The target is a cold-shock domain (CSD) protein from Bacteroidota, with the sequence: MKNGIVKFFNGARGYGFIKEDGVEKDHFVHVSGLIDRIDQDDKVEFELEEGPKGMSAINVKKID

The starting design is an 81-residue minibinder: SGEEALIRARLEEARDYVFAVLNQSDHVDSKKAEVDYENRILTVTVVSKGNTYTITIPDGMEVKTVAEKAMAVVDKIEAAQ

Modelled complex:
């Protein structure tokens, strides 16, 4: 639903942040929200989920 | 001033990264952010079970490093459980 670029992903700790295209907003992502493995600078498609710990990126897929 | 507003905006963005990371812990009792635009420093104070932790972020720090500093505090909080 939304597109972005991975700012960084710490694979050892299972978290990172994704910059949403077109806005100055970065979104927290946990490894449990990933469909594909991601790394810094990957282009991704994702959804936002509001949960008890705040907003997170989920259903994160790489796109090229 | 315009410069002050830009510095505050960058430090508030850093605050948002720190809070997003801290929110991943169920054991944070309180957190408070203070933006010092004159010294270009964000200070976040975290309390967990009577222990106080301080995170200091200078303006211009990379988001990855900001997040790592916050995660280090989460690690200490979780280890104290």
């Amino acid at each position: 639903m939304k597109n972005g670029i991975v700012k960084f992903f710490n694979g050892a700790r299972g978290y990172g942040f994704i910059k949403e295209d077109g806005v100055e907003k970065d979104h927290f992502v946990h490894v449990s929200g990933l469909i594909d493995r991601i790394d810094q600078d990957d282009k991704v498609e994702f959804e936002l989920e509001e949960g008890p710990k705040g907003m997170s990126a989920i259903n994160v897929k790489k796109i090229d | 001033s315009g410069e002050e507003a830009l510095i505050r905006a960058r430090l508030e963005e850093a605050r948002d990264y720190v809070f997003a990371v801290l929110n991943q812990s169920d054991h944070v009792d309180s957190k408070k952010a203070e933006v010092d635009y004159e010294n270009r420093i964000l200070t976040v104070t975290v309390v967990s079970k009577g222990n106080t932790y301080t995170i200091t972020i200078p303006d211009g720090m990379e988001v990855k490093t900001v997040a790592e500093k916050a995660m280090a505090v989460v690690d200490k909080i979780e280890a104290a459980q």

The site lies on the target's β-sheet, where Phe8, Tyr15, Phe17 and Phe28 form an aromatic patch bordered by charged residues. From the binder's first helix, Tyr17, Ala20 and Val21 cover target Phe17, and Gln24 meets target Phe28. From the second, Val63, Lys64, Ala67 and Met71 lie across target Phe8 and Tyr15, while Asp75 pairs with target Arg13. All structures and binding outcomes here are computed predictions, and none has been measured.

The first mutant combines E13R in the binder's first helix with A67E in its second, and computed binding goes down sharply. The complex cannot be modelled reliably, so there are no new contacts to read. Binder Glu13 starts near the like charge of target Asp26, where arginine would seem suitable, whereas Ala67 sits against target Phe8 and Tyr15. Burying a carboxylate among those rings is the likelier problem, though the two replacements are not tested separately.

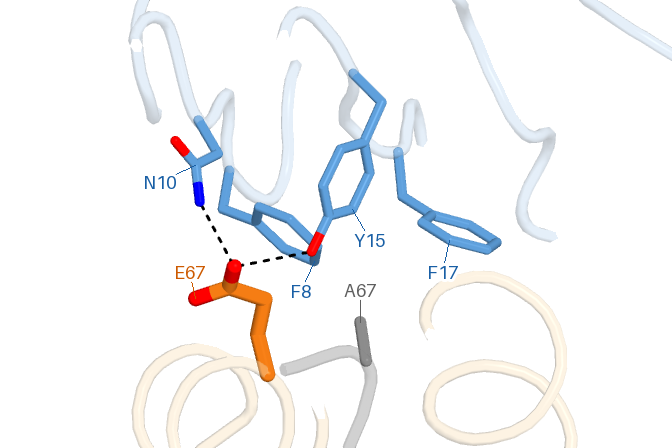
A67E among target Phe8, Asn10, Tyr15 and Phe17, with the old side chain in gray, the new one in orange and the target's residues in blue. In every panel, a dashed line is a polar contact in that particular model; the discussion ignores those that don't recur across predictions.

A67F, made alone in the starting design, is predicted to diminish binding. The phenylalanine touches target Phe8 and Tyr15 as the alanine does, but binder Val21 loses target Phe17 while Ala20 picks up target Phe28. The larger side chain appears to shift how the binder sits on the patch.

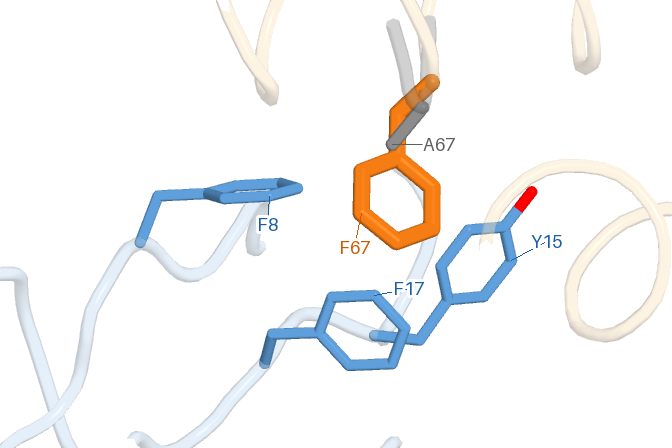
A67F beside target Phe8, Tyr15 and Phe17.

Shortening an acid in the second helix with E68D is predicted to be tolerated. Binder Glu68 only grazes target Tyr15, whereas the aspartate hydrogen-bonds to both Tyr15 and Asn10 of the target. These bonds bring no net advantage, perhaps because they replace equally good ones to water, and the replacement is not kept.

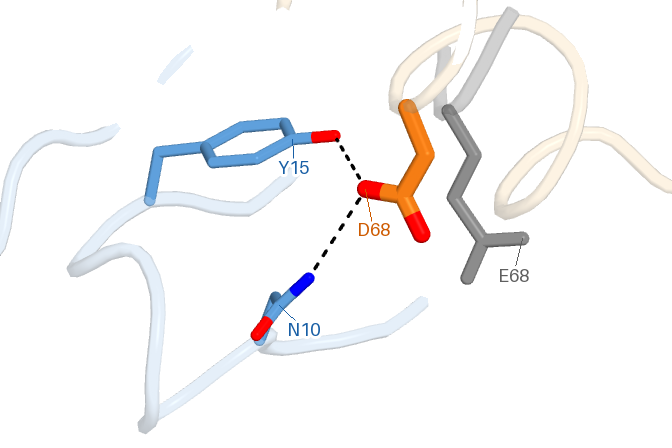
E68D with target Asn10 and Tyr15.

D26E lengthens an acid in a binder loop and leaves computed binding about where it was. The aspartate has only a marginal contact with target Lys53, and the glutamate finds no lasting partner, so little is at stake in the exchange.

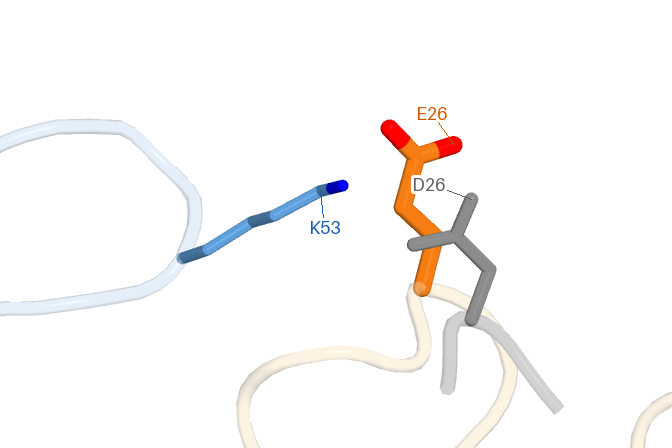
The binder's D26E replacement near target Lys53.

The mutant N23D, in the first helix, is level with the starting design by the score. Amide and acid alike just brush target Lys53. A negative charge might be expected to attract that lysine, but no salt bridge forms, and the binder keeps Asn23.

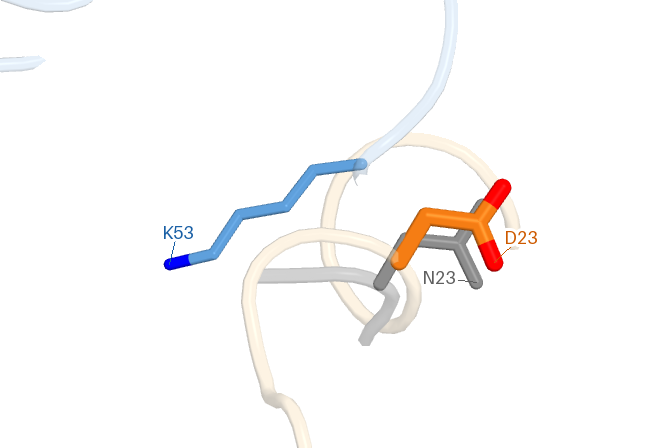
N23D alongside target Lys53.

At the next position along the helix, Q24M is predicted to boost binding. The glutamine rests on target Phe28 and has a backbone hydrogen bond with target Lys53. Methionine keeps Phe28 and also reaches target Tyr15, and its flexible, nonpolar chain plausibly suits those rings in this design. Nearby, binder Ala20 gains target Phe28, and Asn23 now bonds to the backbone of target Lys53, so the benefit may be spread along the helix. This becomes the best design so far.

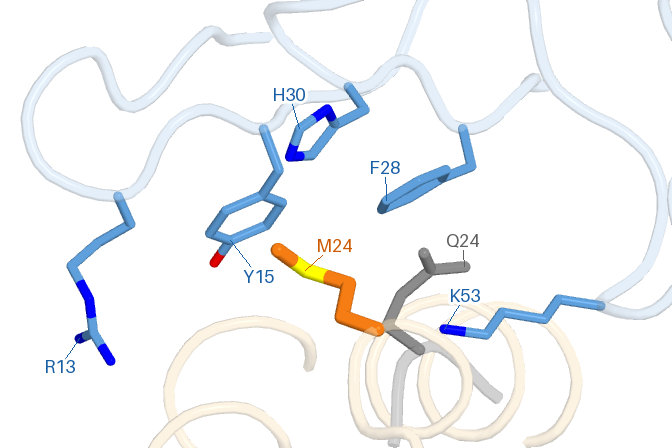
Q24M surrounded by target Arg13, Tyr15, Phe28, His30 and Lys53.

Adding A67L to that design is predicted to be severely damaging. Leucine touches target Phe8 and Phe17, where alanine touches Phe8 and Tyr15. Around it, binder Val21, Val63 and Lys64 come away from target Phe17, Lys7 and Phe8, respectively. Together with the phenylalanine result, this suggests that the second helix lies too close to the sheet for a large side chain at position 67, whether aromatic or aliphatic.

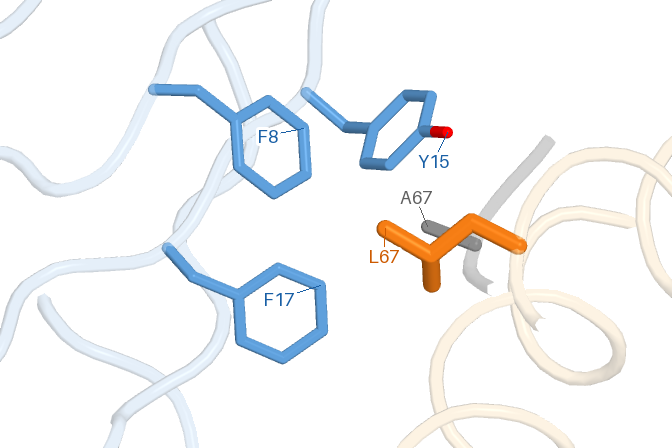
A67L with target Phe8, Tyr15 and Phe17.

With M24H in the first helix, computed binding falls steeply. Histidine holds on to target Phe28 but not Tyr15, and binder Asn23 loses its bond to the backbone of target Lys53. A rigid, polar ring probably cannot adapt to this space as the unbranched chains of methionine and glutamine can. Met24 stays.

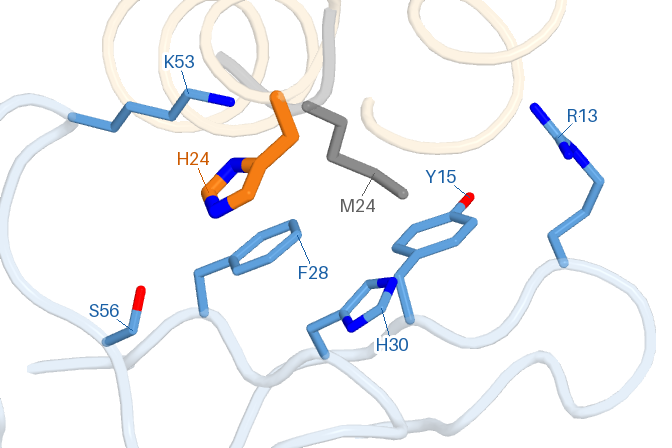
M24H amid target Arg13, Tyr15, Phe28, His30, Lys53 and Ser56.

E68V removes a charge from the second helix and is predicted to be neutral. Valine, like glutamate, only skims target Tyr15, and a new contact between binder Val63 and target Phe17 makes no evident difference. With both aspartate and valine tolerated, position 68 looks peripheral, and it remains glutamate.

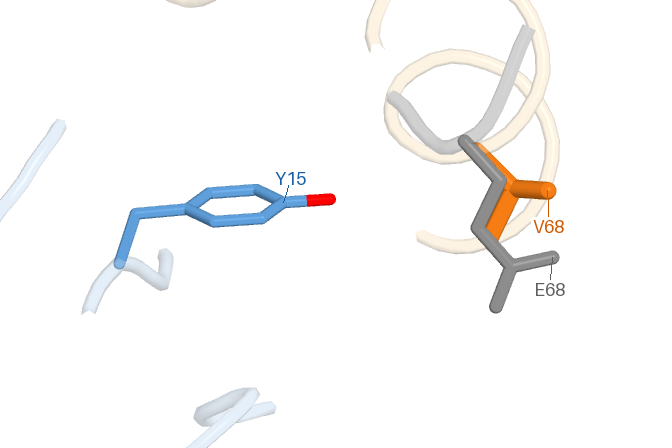
E68V next to target Tyr15.

In the binder's third strand, T56E has no appreciable effect on computed binding. Neither side chain makes a persistent contact with the target, which fits a position away from the interface. A hydrogen bond appears elsewhere, between binder Tyr17 and target Lys7, but the best design so far still carries Q24M alone.

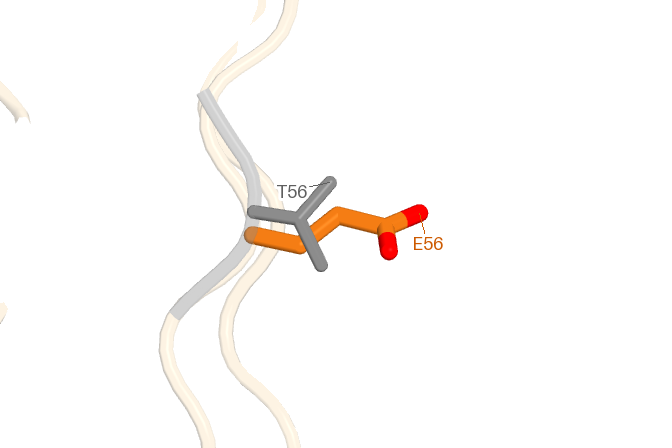
T56E, with no target residue close enough to be drawn.

The mutant Y17V, in the first helix, is far superior by the score. Tyrosine lies against target Phe17 and Asp26 and hydrogen-bonds to the latter, while valine keeps only the Phe17 contact. The gains come a turn away, where binder Glu13 now forms a salt bridge with target Lys25 and a hydrogen bond to the backbone of target Asp26. The bulky tyrosine seems to hold this part of the helix off the target, at a cost greater than its own contacts repay. Val17 is carried forward with Met24.

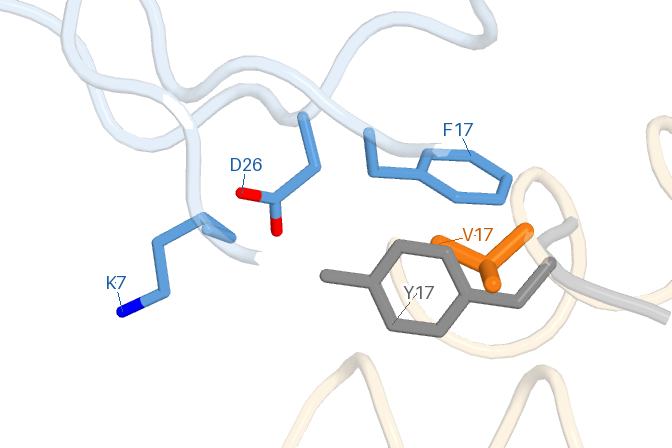
Y17V facing target Lys7, Phe17 and Asp26.

M71W, in the second helix, is predicted to diminish binding greatly. Tryptophan retains the methionine's contacts with target Arg13 and Tyr15 and even adds a hydrogen bond to Tyr15, but binder Ala67 parts from target Phe17. The stiff indole may prop the helix away from the aromatic patch, although the contact changes are modest for so large a drop.

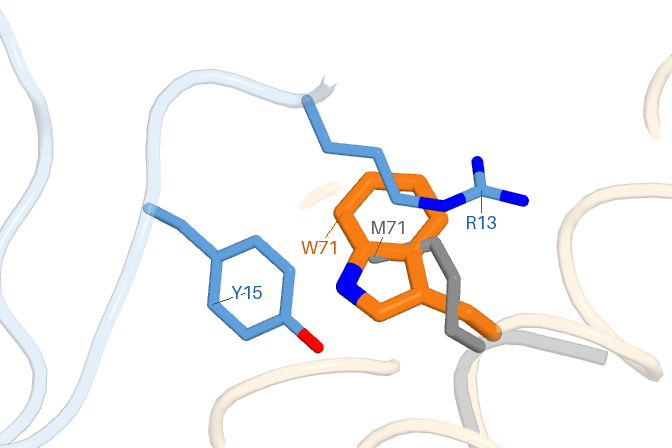
M71W against target Arg13 and Tyr15.

Computed binding holds steady with E13T in the first helix. The glutamate's salt bridge to target Lys25 and its backbone bond to target Asp26 disappear, leaving threonine in only faint contact with target Glu24, Lys25 and Asp26. Relief from the like charge of Asp26 may offset those losses, as may a new contact between binder Ala9 and target Glu24. The replacement is not retained.

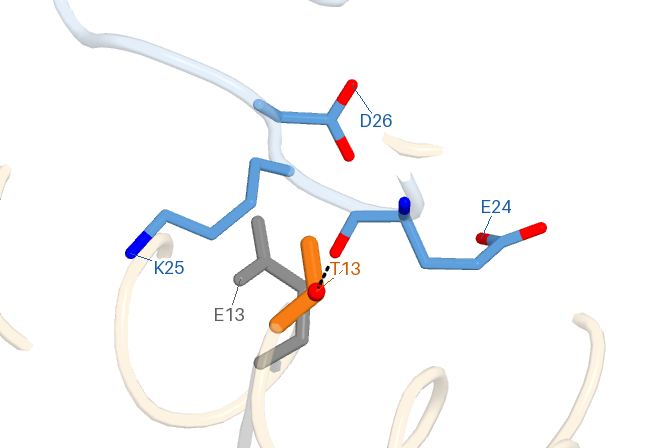
E13T near target Glu24, Lys25 and Asp26.

A20I enlarges a side chain in the first helix, and the mutant is far inferior by the score. Isoleucine meets the same target rings as alanine, Phe17 and Phe28. However, binder Asn23 loses its bond to the backbone of target Lys53, and Ala67 loses target Phe17. As at position 67, alanine apparently fills the available room, and extra bulk disturbs contacts on both helices.

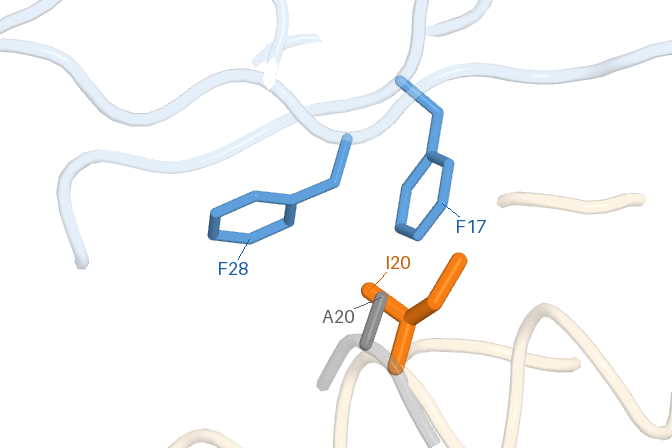
A20I with target Phe17 and Phe28.

The next mutant pairs E13N in the first helix with K49N in a loop, and is predicted to be advantageous. Binder Asn13 fits against target Glu24, Lys25 and Asp26, bonding to both the backbone and the side chain of Asp26. It gives up the salt bridge to Lys25, but a neutral amide can donate a hydrogen bond to the carboxylate that glutamate would repel. Binder Leu6, Ala9 and Arg10 also settle onto target Glu24, while Ala67 loses target Tyr15. Position 49 has no stable target contact before or after, so E13N is the likelier contributor, though no mutant isolates it. Both replacements enter the best design so far.

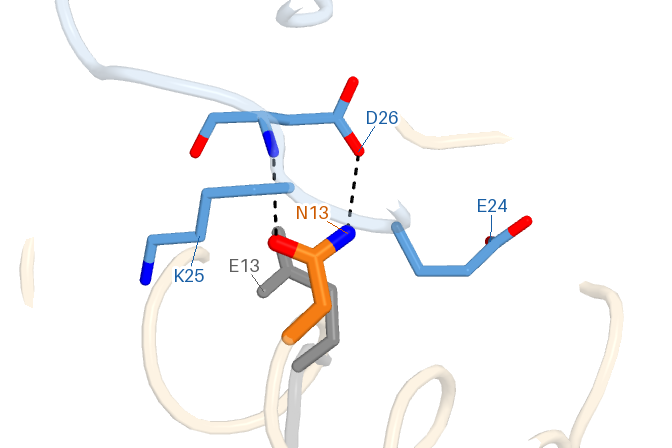
E13N beside target Glu24, Lys25 and Asp26.

D16N, a turn further along the first helix, is predicted to be tolerated. Binder Asp16 forms a salt bridge with target Lys25, and asparagine makes no regular contact in its place. The ion pair seems to be worth little, as is common where water competes for both charges. Asp16 is left in place.

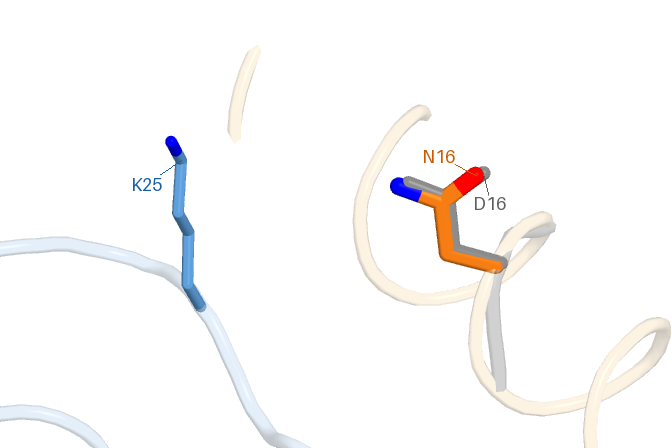
D16N and target Lys25.

M24Q restores the starting residue at that position, and computed binding is essentially unchanged. Glutamine keeps target Phe28 but loses Tyr15, and binder Asn23 no longer bonds to the backbone of target Lys53. These contacts accompany the earlier gain from Q24M, so they do not explain the tie. Methionine's advantage may depend on context, mattering less once the earlier turns of the helix are engaged. The best design so far keeps Met24.

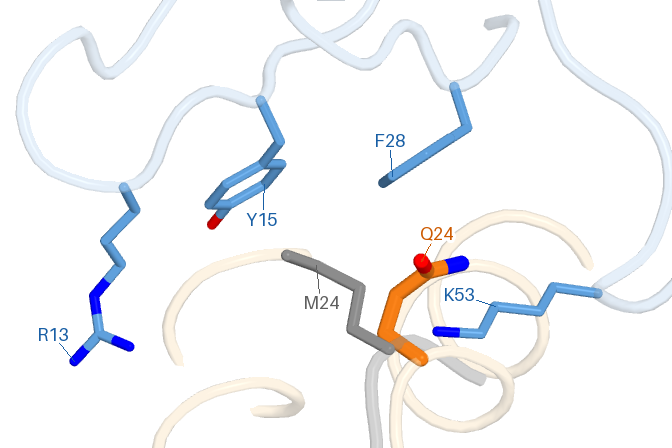
M24Q among target Arg13, Tyr15, Phe28 and Lys53.

E62A in a loop and V63E at the start of the second helix are together predicted to be highly damaging. Binder Glu62 hardly reaches target Lys7, and alanine there has no consistent contact. Val63, by contrast, nestles against target Lys7, Phe17 and Asp26. Glutamate in its place gains a salt bridge with Lys7, but abandons Phe17 and brings a negative charge up to Asp26. Binder Ala67 regains target Tyr15, while Leu6, Ala9 and Arg10 all lose target Glu24. V63E is the more plausible cause, although the pair is only tested together, and neither is kept.

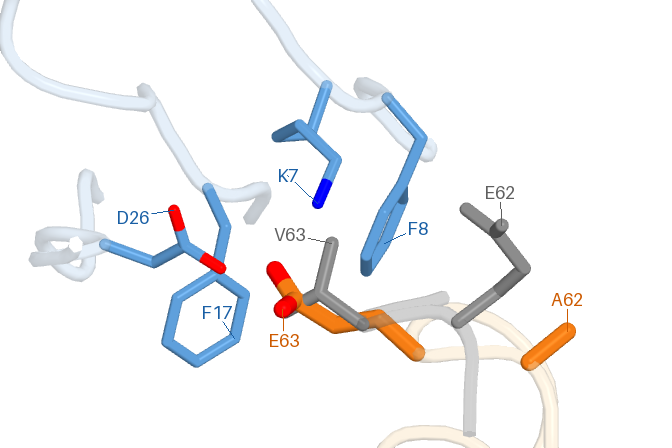
V63E and E62A with target Lys7, Phe8, Phe17 and Asp26.

The best design overall carries E13N, Y17V, Q24M and K49N. It is far superior to the start by the score, and its interface is predicted with confidence. Its sequence is: SGEEALIRARLENARDVVFAVLNMSDHVDSKKAEVDYENRILTVTVVSNGNTYTITIPDGMEVKTVAEKAMAVVDKIEAAQ

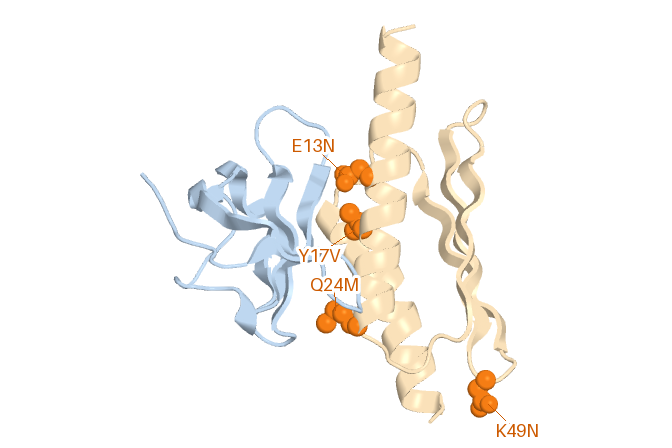
The whole final complex, with the target in pale blue, the binder in pale orange and the side chains that differ from the start as orange spheres.

Against this target, the predictions favor two helices lying close to the aromatic patch, with small nonpolar side chains at the center. Binder Ala20 and Ala67 cover target Phe8, Phe17 and Phe28 between them, and valines at 17, 21 and 63 gather around target Phe17. Longer, flexible side chains suit the area around target Tyr15: methionine at binder position 71, and methionine at 24, where glutamine does about as well in the final background.

At the charged border, the predictions favor a neutral hydrogen-bonding residue, asparagine, at binder position 13 opposite target Asp26, with Leu6, Ala9 and Arg10 resting on target Glu24. Binder Asp16, Asp26 and Asp75 pair with target Lys25, Lys53 and Arg13, respectively, though the first pair appears dispensable and the last is untested. Binder positions 23, 26, 56 and 68 tolerate the replacements tried.

The main thing to avoid is bulk where the helices meet the sheet: large residues at binder positions 20 and 67, tyrosine at 17, histidine at 24 and tryptophan at 71. Acids at 63 and 67 are also suspect, on the evidence of double mutants. In these predictions, an added hydrogen bond or salt bridge does not make up for a poorer fit across the aromatic patch.